# Editing a minibinder against an XVIPCD domain

The target is an XVIPCD domain-containing protein from Xanthomonadaceae.

Target sequence: MPGREHPLFEQAMRGLDKLGPEAGGYRNDDEKERIAGALALSAQESTPPLKEIHDVVASKVNGNLFAVWTNPGNNMDMMHTNVDKAQAVNQPLPDSLARLDVAAQNNAQQQDQDQQQAQNRNASAARMA

Starting minibinder: SELRRRIQEIIRRFSPGMQASIRRVLAKSGKSPEDVLNMLEFILTRGSDRPASDLEKILKSFQ

In silico complex, binder last:
Amino acid sequence: MPGREHPLFEQAMRGLDKLGPEAGGYRNDDEKERIAGALALSAQESTPPLKEIHDVVASKVNGNLFAVWTNPGNNMDMMHTNVDKAQAVNQPLPDSLARLDVAAQNNAQQQDQDQQQAQNRNASAARMA
Amino acid sequence: SELRRRIQEIIRRFSPGMQASIRRVLAKSGKSPEDVLNMLEFILTRGSDRPASDLEKILKSFQ
Repeated sequence: MPGREHPLFEQAMRGLDKLGPEAGGYRNDDEKERIAGALALSAQESTPPLKEIHDVVASKVNGNLFAVWTNPGNNMDMMHTNVDKAQAVNQPLPDSLARLDVAAQNNAQQQDQDQQQAQNRNASAARMA
Repeated sequence: SELRRRIQEIIRRFSPGMQASIRRVLAKSGKSPEDVLNMLEFILTRGSDRPASDLEKILKSFQ
């Protein structure tokens, strides 16, 4: 299935493997993949987006899972996003992966526009000389 | 108001010093009540296996 190779999805799957089925809220591989898709999508849609998922943890307070990015230069500096386990296990994987792909395309398009504006600025400055 | 009540219940689970720090961050943050709940849930979750001094540093990363 396209989108299974997305780094955030693979990282969420790895985090759920470490967490285990009881804490992770999945009973089989299909449910695990649905939860991983929901986590990856939530990470991509965050403001700002998580570029990587380093850990998946179960909330001590409620039925949420957290996807966590930790700054490698400062382990007190973290970003997180959450999903509700019951909602995540019922979120269809194809929907999550399709939305994840759209977000990746939008980010790439924005970067191209930023580079083009920088190139136009440099060209204008060169002509002033 | 239900989210605000749940927020106050979570805040009470922290030390008094952390409660003061949390209220200070929330006064400036502009976060929605749901986002505040999620942040506090996360800090409680990560703080269960960390020293109390780490919790304040982690909290400041969300300013």

All structures and outcomes described here come from computer predictions, not from experiments.

## F42Y/I58G

Problem: What does F42Y/I58G, spanning binder helices 3 and 4, do to the starting design?

Solution: Predicted binding is greatly reduced. In the parent, F42 packs against target F66, V68, M78 and H80, and I58 against target M76 and M78. The mutant cannot be placed reliably. A hydroxyl may suit this largely nonpolar patch poorly, while glycine removes packing and destabilizes helices, but either edit could be responsible.

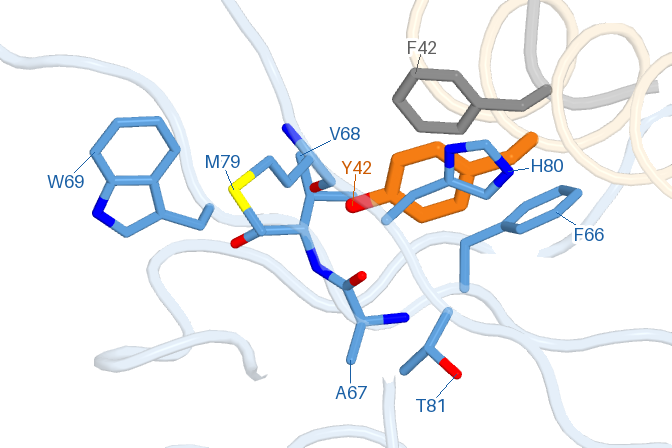
F42Y, laid onto the parent's pose near target F66, V68 and H80, with the old side chain gray, the new one orange and target residues blue. Only one of the repeated predictions is pictured each time, with dashes for its possible hydrogen bonds; some don't hold up in repeat predictions, and the text doesn't count them.

## R50E

Problem: How does the charge reversal R50E, in a binder loop, fare?

Solution: It ranks worse. R50 only grazes target N75, M76 and M78, yet the mutant's pose is uncertain. Nearby target D77 might disfavor a negative charge, though no contact shows this.

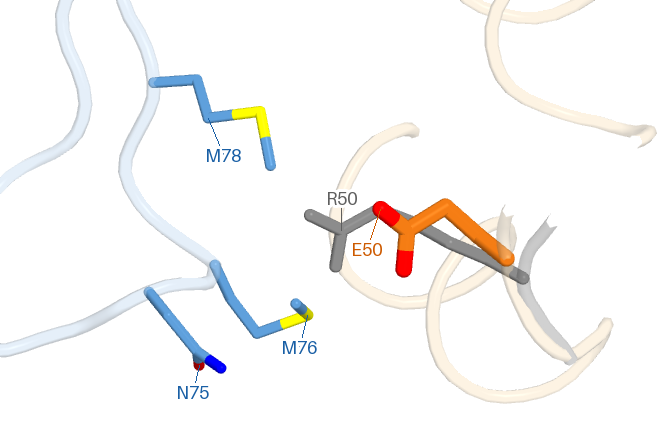
R50E near target N75, M76 and M78.

## R50E/K57A

Problem: What if the loop edit comes with one in helix 4, as R50E/K57A?

Solution: Predicted binding is reduced. K57 rests against target M76 in the parent, and the mutant has no dependable pose. Since R50E alone also ranks worse, the loss cannot be pinned on alanine.

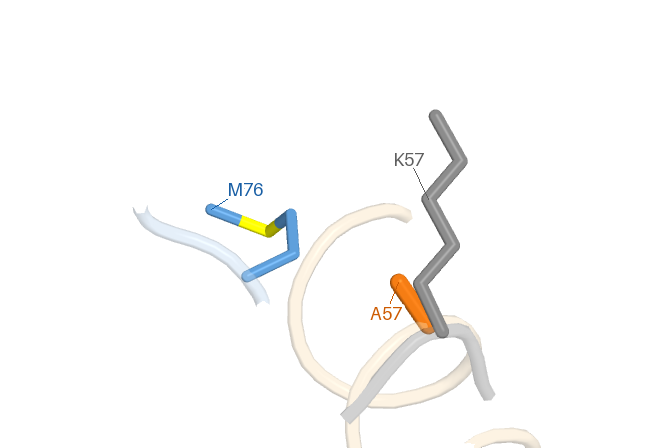
K57A beside target M76.

## I10G

Problem: What follows from I10G in binder helix 1?

Solution: The mutant ranks worse. I10 merely brushes target V61, but with glycine the binder's placement becomes uncertain. Losing a bulky nonpolar side chain may unsettle the binder's own fold.

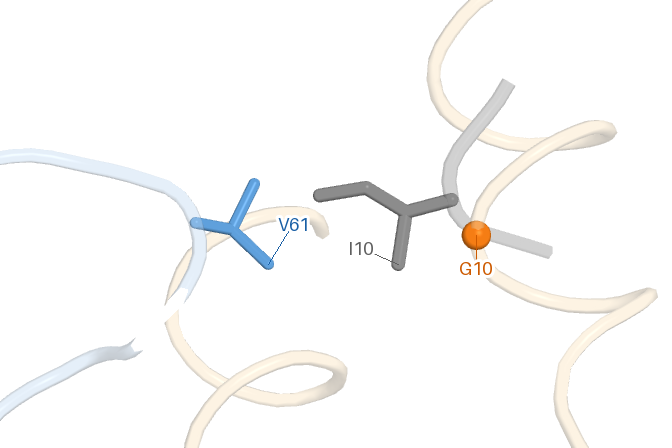
I10G near target V61.

## R46M

Problem: How does R46M in helix 3 compare with the parent?

Solution: Predicted binding is improved, and this mutant becomes the parent. R46 makes only glancing contact with target D55, V57 and M78, whereas M46 packs against M78. A flexible, uncharged side chain probably suits the nonpolar surface better.

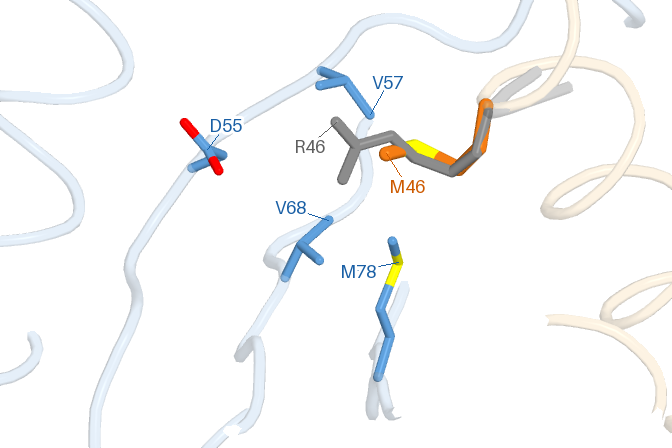
R46M among target D55, V57, V68 and M78.

## N38R

Problem: What does N38R in helix 3 do?

Solution: It ranks worse. Asparagine and arginine both just skim target F66, H80 and N82 here, although N38 hydrogen-bonds to N82 in the starting design. Binder S48 also loses its packing on target K60. Arginine may be too large for this spot.

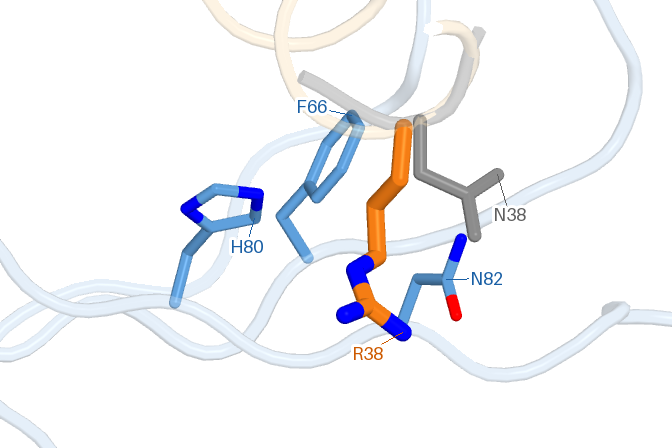
N38R near target F66, H80 and N82.

## R50L

Problem: How does a nonpolar loop residue, R50L, fare?

Solution: Predicted binding is sharply reduced. Arginine's light contacts with target N75, M76 and M78 vanish, with nothing steady replacing them. Binder T45 gains a backbone hydrogen bond to target K60, but binder F62 comes off target H80. The edit may shift the binder as a whole.

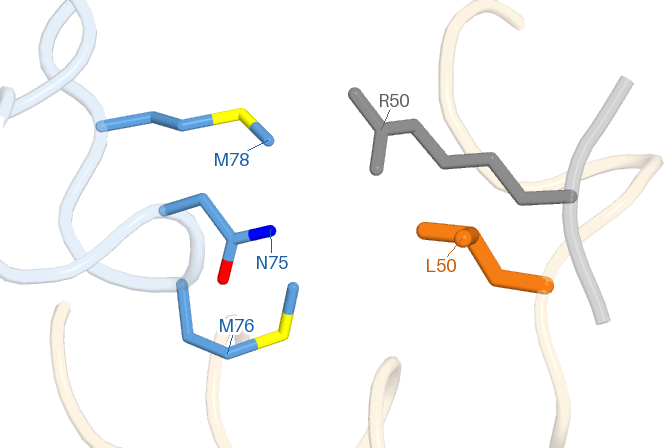
R50L near target N75, M76 and M78.

## E41H

Problem: What is the effect of E41H in helix 3?

Solution: The mutant ranks worse. E41 hydrogen-bonds to target S59, N62 and N64 and packs against S59, V61 and F66. Histidine keeps only the V61 packing and the N62 bond. Elsewhere, binder S61 meets target D77 while binder I10 leaves V61. A carboxylate seems better able to accept hydrogen bonds from this polar cluster.

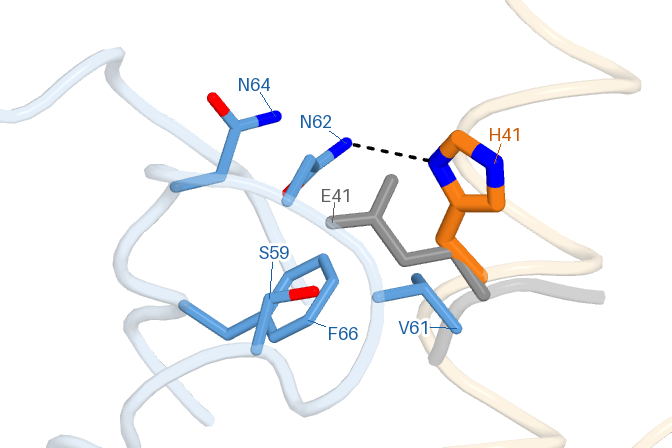
E41H among target S59, V61, N62, N64 and F66.

## K57N

Problem: What happens with K57N in helix 4?

Solution: Predicted binding is reduced. Both residues lie against target M76, so contacts do not explain the result. Asparagine's weak helix-forming tendency is one possibility.

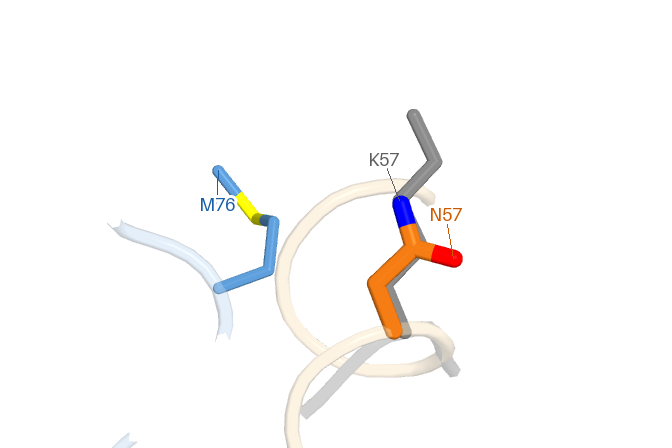
K57N beside target M76.

## L37Y/N38D

Problem: How do the neighboring helix 3 edits L37Y/N38D perform?

Solution: The mutant ranks better, and both edits carry forward into the new parent. L37 has no steady target contact, whereas Y37 brushes target V61 and N62. D38 stays lightly against target H80 and N82, and binder M46 loses its packing on M78. Tyrosine's reach or aspartate's charge may help, but their effects cannot be separated.

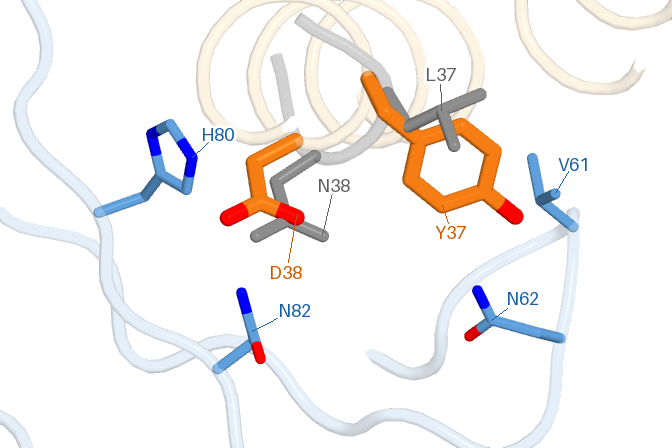
L37Y/N38D near target V61, N62, H80 and N82.

## I10V

Problem: What comes of the smaller side chain in I10V?

Solution: Predicted binding is reduced. In this parent I10 packs against target V61, which the shorter valine hardly reaches. Binder Y37 now packs on V61 and binder R50 hydrogen-bonds to the backbone of target N75, but apparently neither compensates.

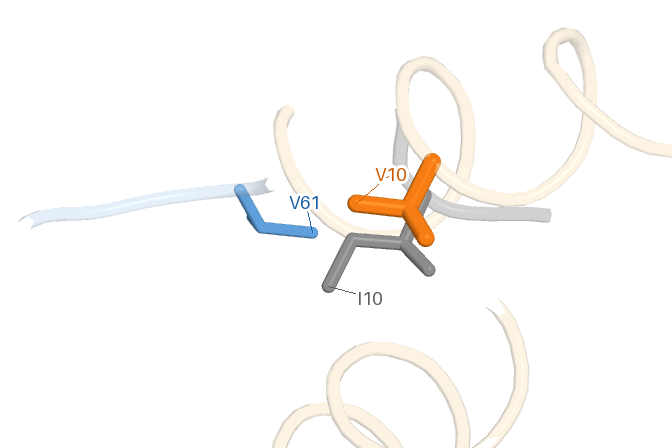
I10V near target V61.

## K31L

Problem: What does K31L, in a binder loop, do?

Solution: It ranks worse. Neither residue holds a steady target contact, so the interface offers no explanation. Leucine may be a poor fit for the loop itself.

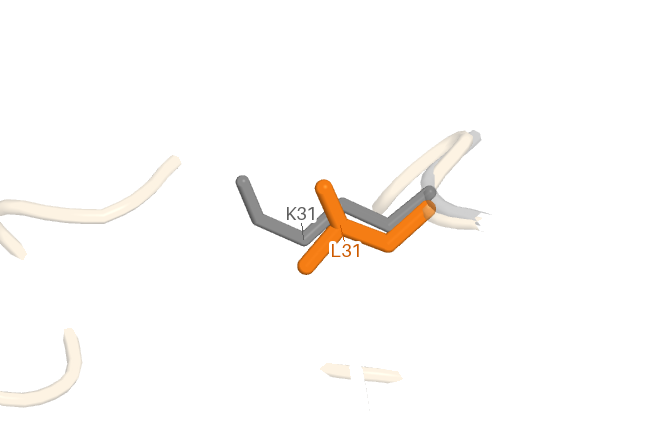
K31L, with no target residue close enough to show.

## I10L

Problem: How does I10L, an exchange of isomers, fare?

Solution: Predicted binding is improved, making this the parent. Like isoleucine, L10 packs on target V61, and binder L44 now joins it. Leucine keeps the bulk that glycine and valine lack, and its different branching may let the helices close more snugly around V61.

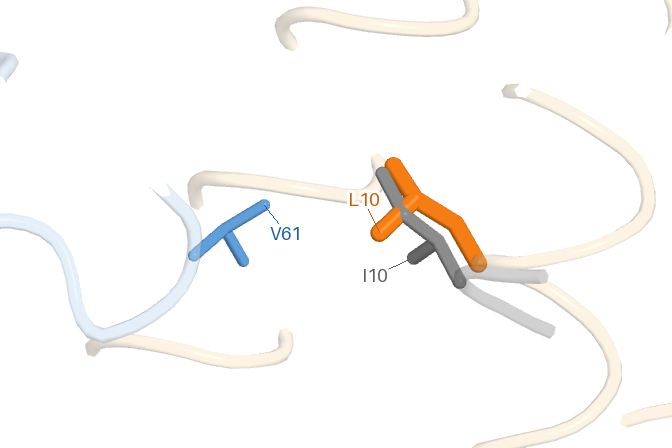
I10L beside target V61.

## S29T

Problem: What is the effect of the loop edit S29T?

Solution: The mutant ranks worse. Neither serine nor threonine steadily touches the target, leaving the cause unclear. The added methyl group might strain the binder's loop.

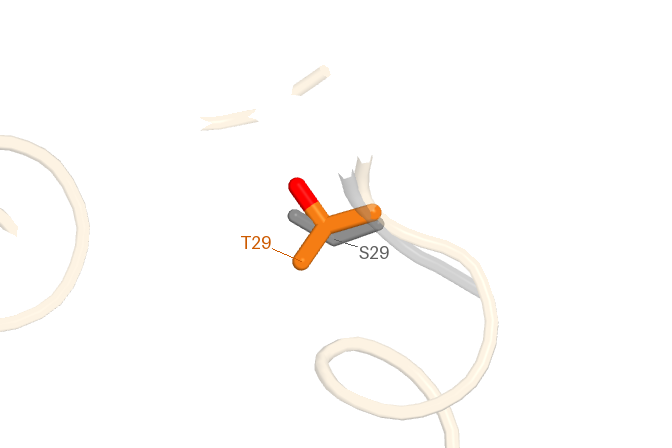
S29T, with no target residue near enough to draw.

## D38H/T45Q

Problem: What happens to the design with D38H/T45Q in helix 3?

Solution: It ranks far worse. In this parent D38 hydrogen-bonds to target N82, whereas H38 only packs there. T45 packs on target S59, K60 and F66 and hydrogen-bonds to the K60 backbone; Q45 packs on V57 and K60 without that bond. Binder M46 regains target M78, but binder L44 and S48 lose V61 and K60, respectively. The lost hydrogen bonds probably matter, though neither edit is tested alone.

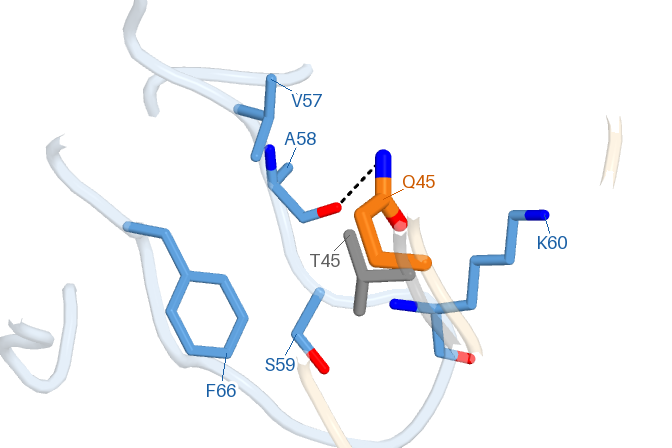
T45Q among target V57, S59, K60 and F66.

## L44Y/K57A

Problem: How does L44Y/K57A, across helices 3 and 4, compare?

Solution: Predicted binding is essentially unchanged, and the parent stays. Y44 keeps leucine's packing on target V61 and adds K60, while A57 still meets target M76. Binder S48 gains a hydrogen bond to target K60 as binder T45 loses its packing there, so gains and losses may cancel.

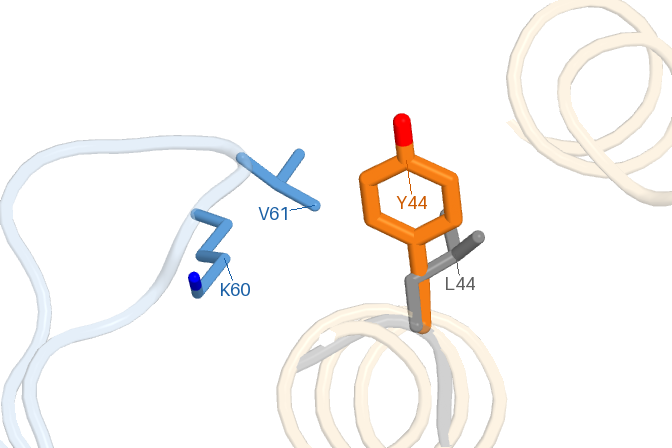
L44Y beside target K60 and V61.

## R50K

Problem: What does R50K, which keeps the positive charge, do?

Solution: It ranks worse. Lysine does not hold arginine's faint contacts with target N75, M76 and M78. Charge alone appears insufficient; arginine's broad guanidinium group may help position the loop.

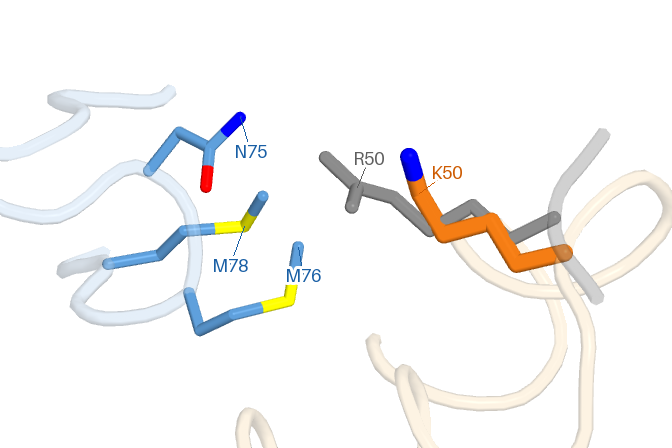
R50K near target N75, M76 and M78.

## R50E

Problem: How does R50E fare on the current parent?

Solution: Predicted binding is greatly reduced. E50 packs on target M76, which arginine only grazes, but binder T45 and S48 both lose their packing on target K60. As with leucine, changing this position may disturb the wider interface.

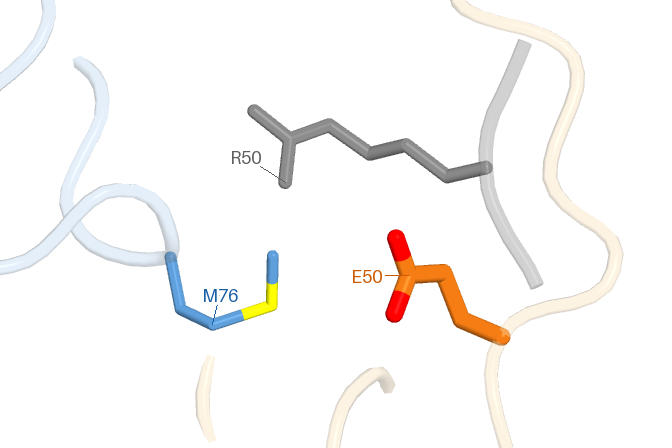
R50E beside target M76, with the parent laid onto the mutant's pose.

## L44Y

Problem: What does L44Y do by itself?

Solution: It ranks about level with the parent, which is retained. Tyrosine again packs on target K60 as well as V61, without evident benefit. Comparison with L44Y/K57A suggests that K57A is also roughly neutral alongside Y44.

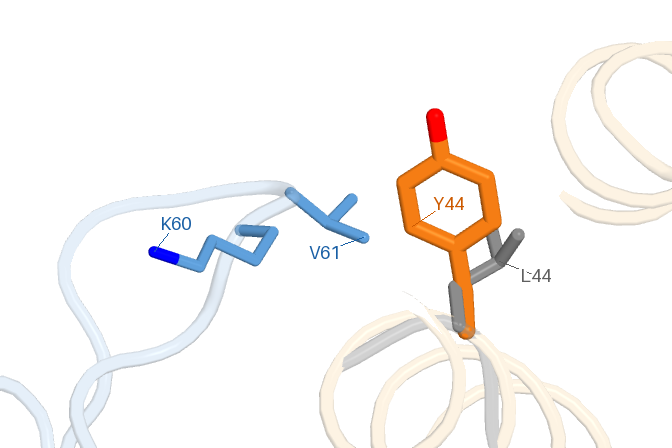
L44Y alone, beside target K60 and V61.

## What this target wants

The best design carries I10L/L37Y/N38D/R46M. It ranks far better than the start, and its interface is predicted with confidence.

Final minibinder: SELRRRIQELIRRFSPGMQASIRRVLAKSGKSPEDVYDMLEFILTMGSDRPASDLEKILKSFQ

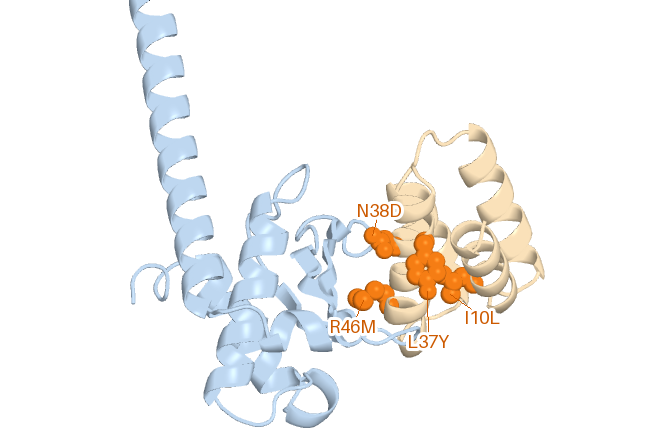
The whole final complex, with the target pale blue, the binder pale orange and side chains that differ from the start as orange spheres.

The predictions favor nonpolar side chains over the target's strands. Binder F42 covers target F66, V68, M78 and H80, flanked by binder I58 on M76 and M78, F62 on H80, and M46, which ends up on V57. Target M76 is also held by binder D54, K57 and a hydrogen bond from S61 to its backbone.

Around the target loop from S59 to N62, they favor both packing and hydrogen bonds. Target V61 is best met by leucine at binder position 10, with leucine or tyrosine at 44. Binder E41 bonds to target S59, N62 and N64, and binder T45 to the backbone of target K60, on which binder S48 packs. Nearby, binder D38 bonds to target N82, though its benefit is seen only together with Y37.

The predictions disfavor shrinking binder position 10, arginine at 38, histidine at 41, asparagine at 57, and the pairs F42Y/I58G and D38H/T45Q. They also favor keeping binder loop residues S29, K31 and especially R50: despite little or no target contact, every replacement tried there ranks worse.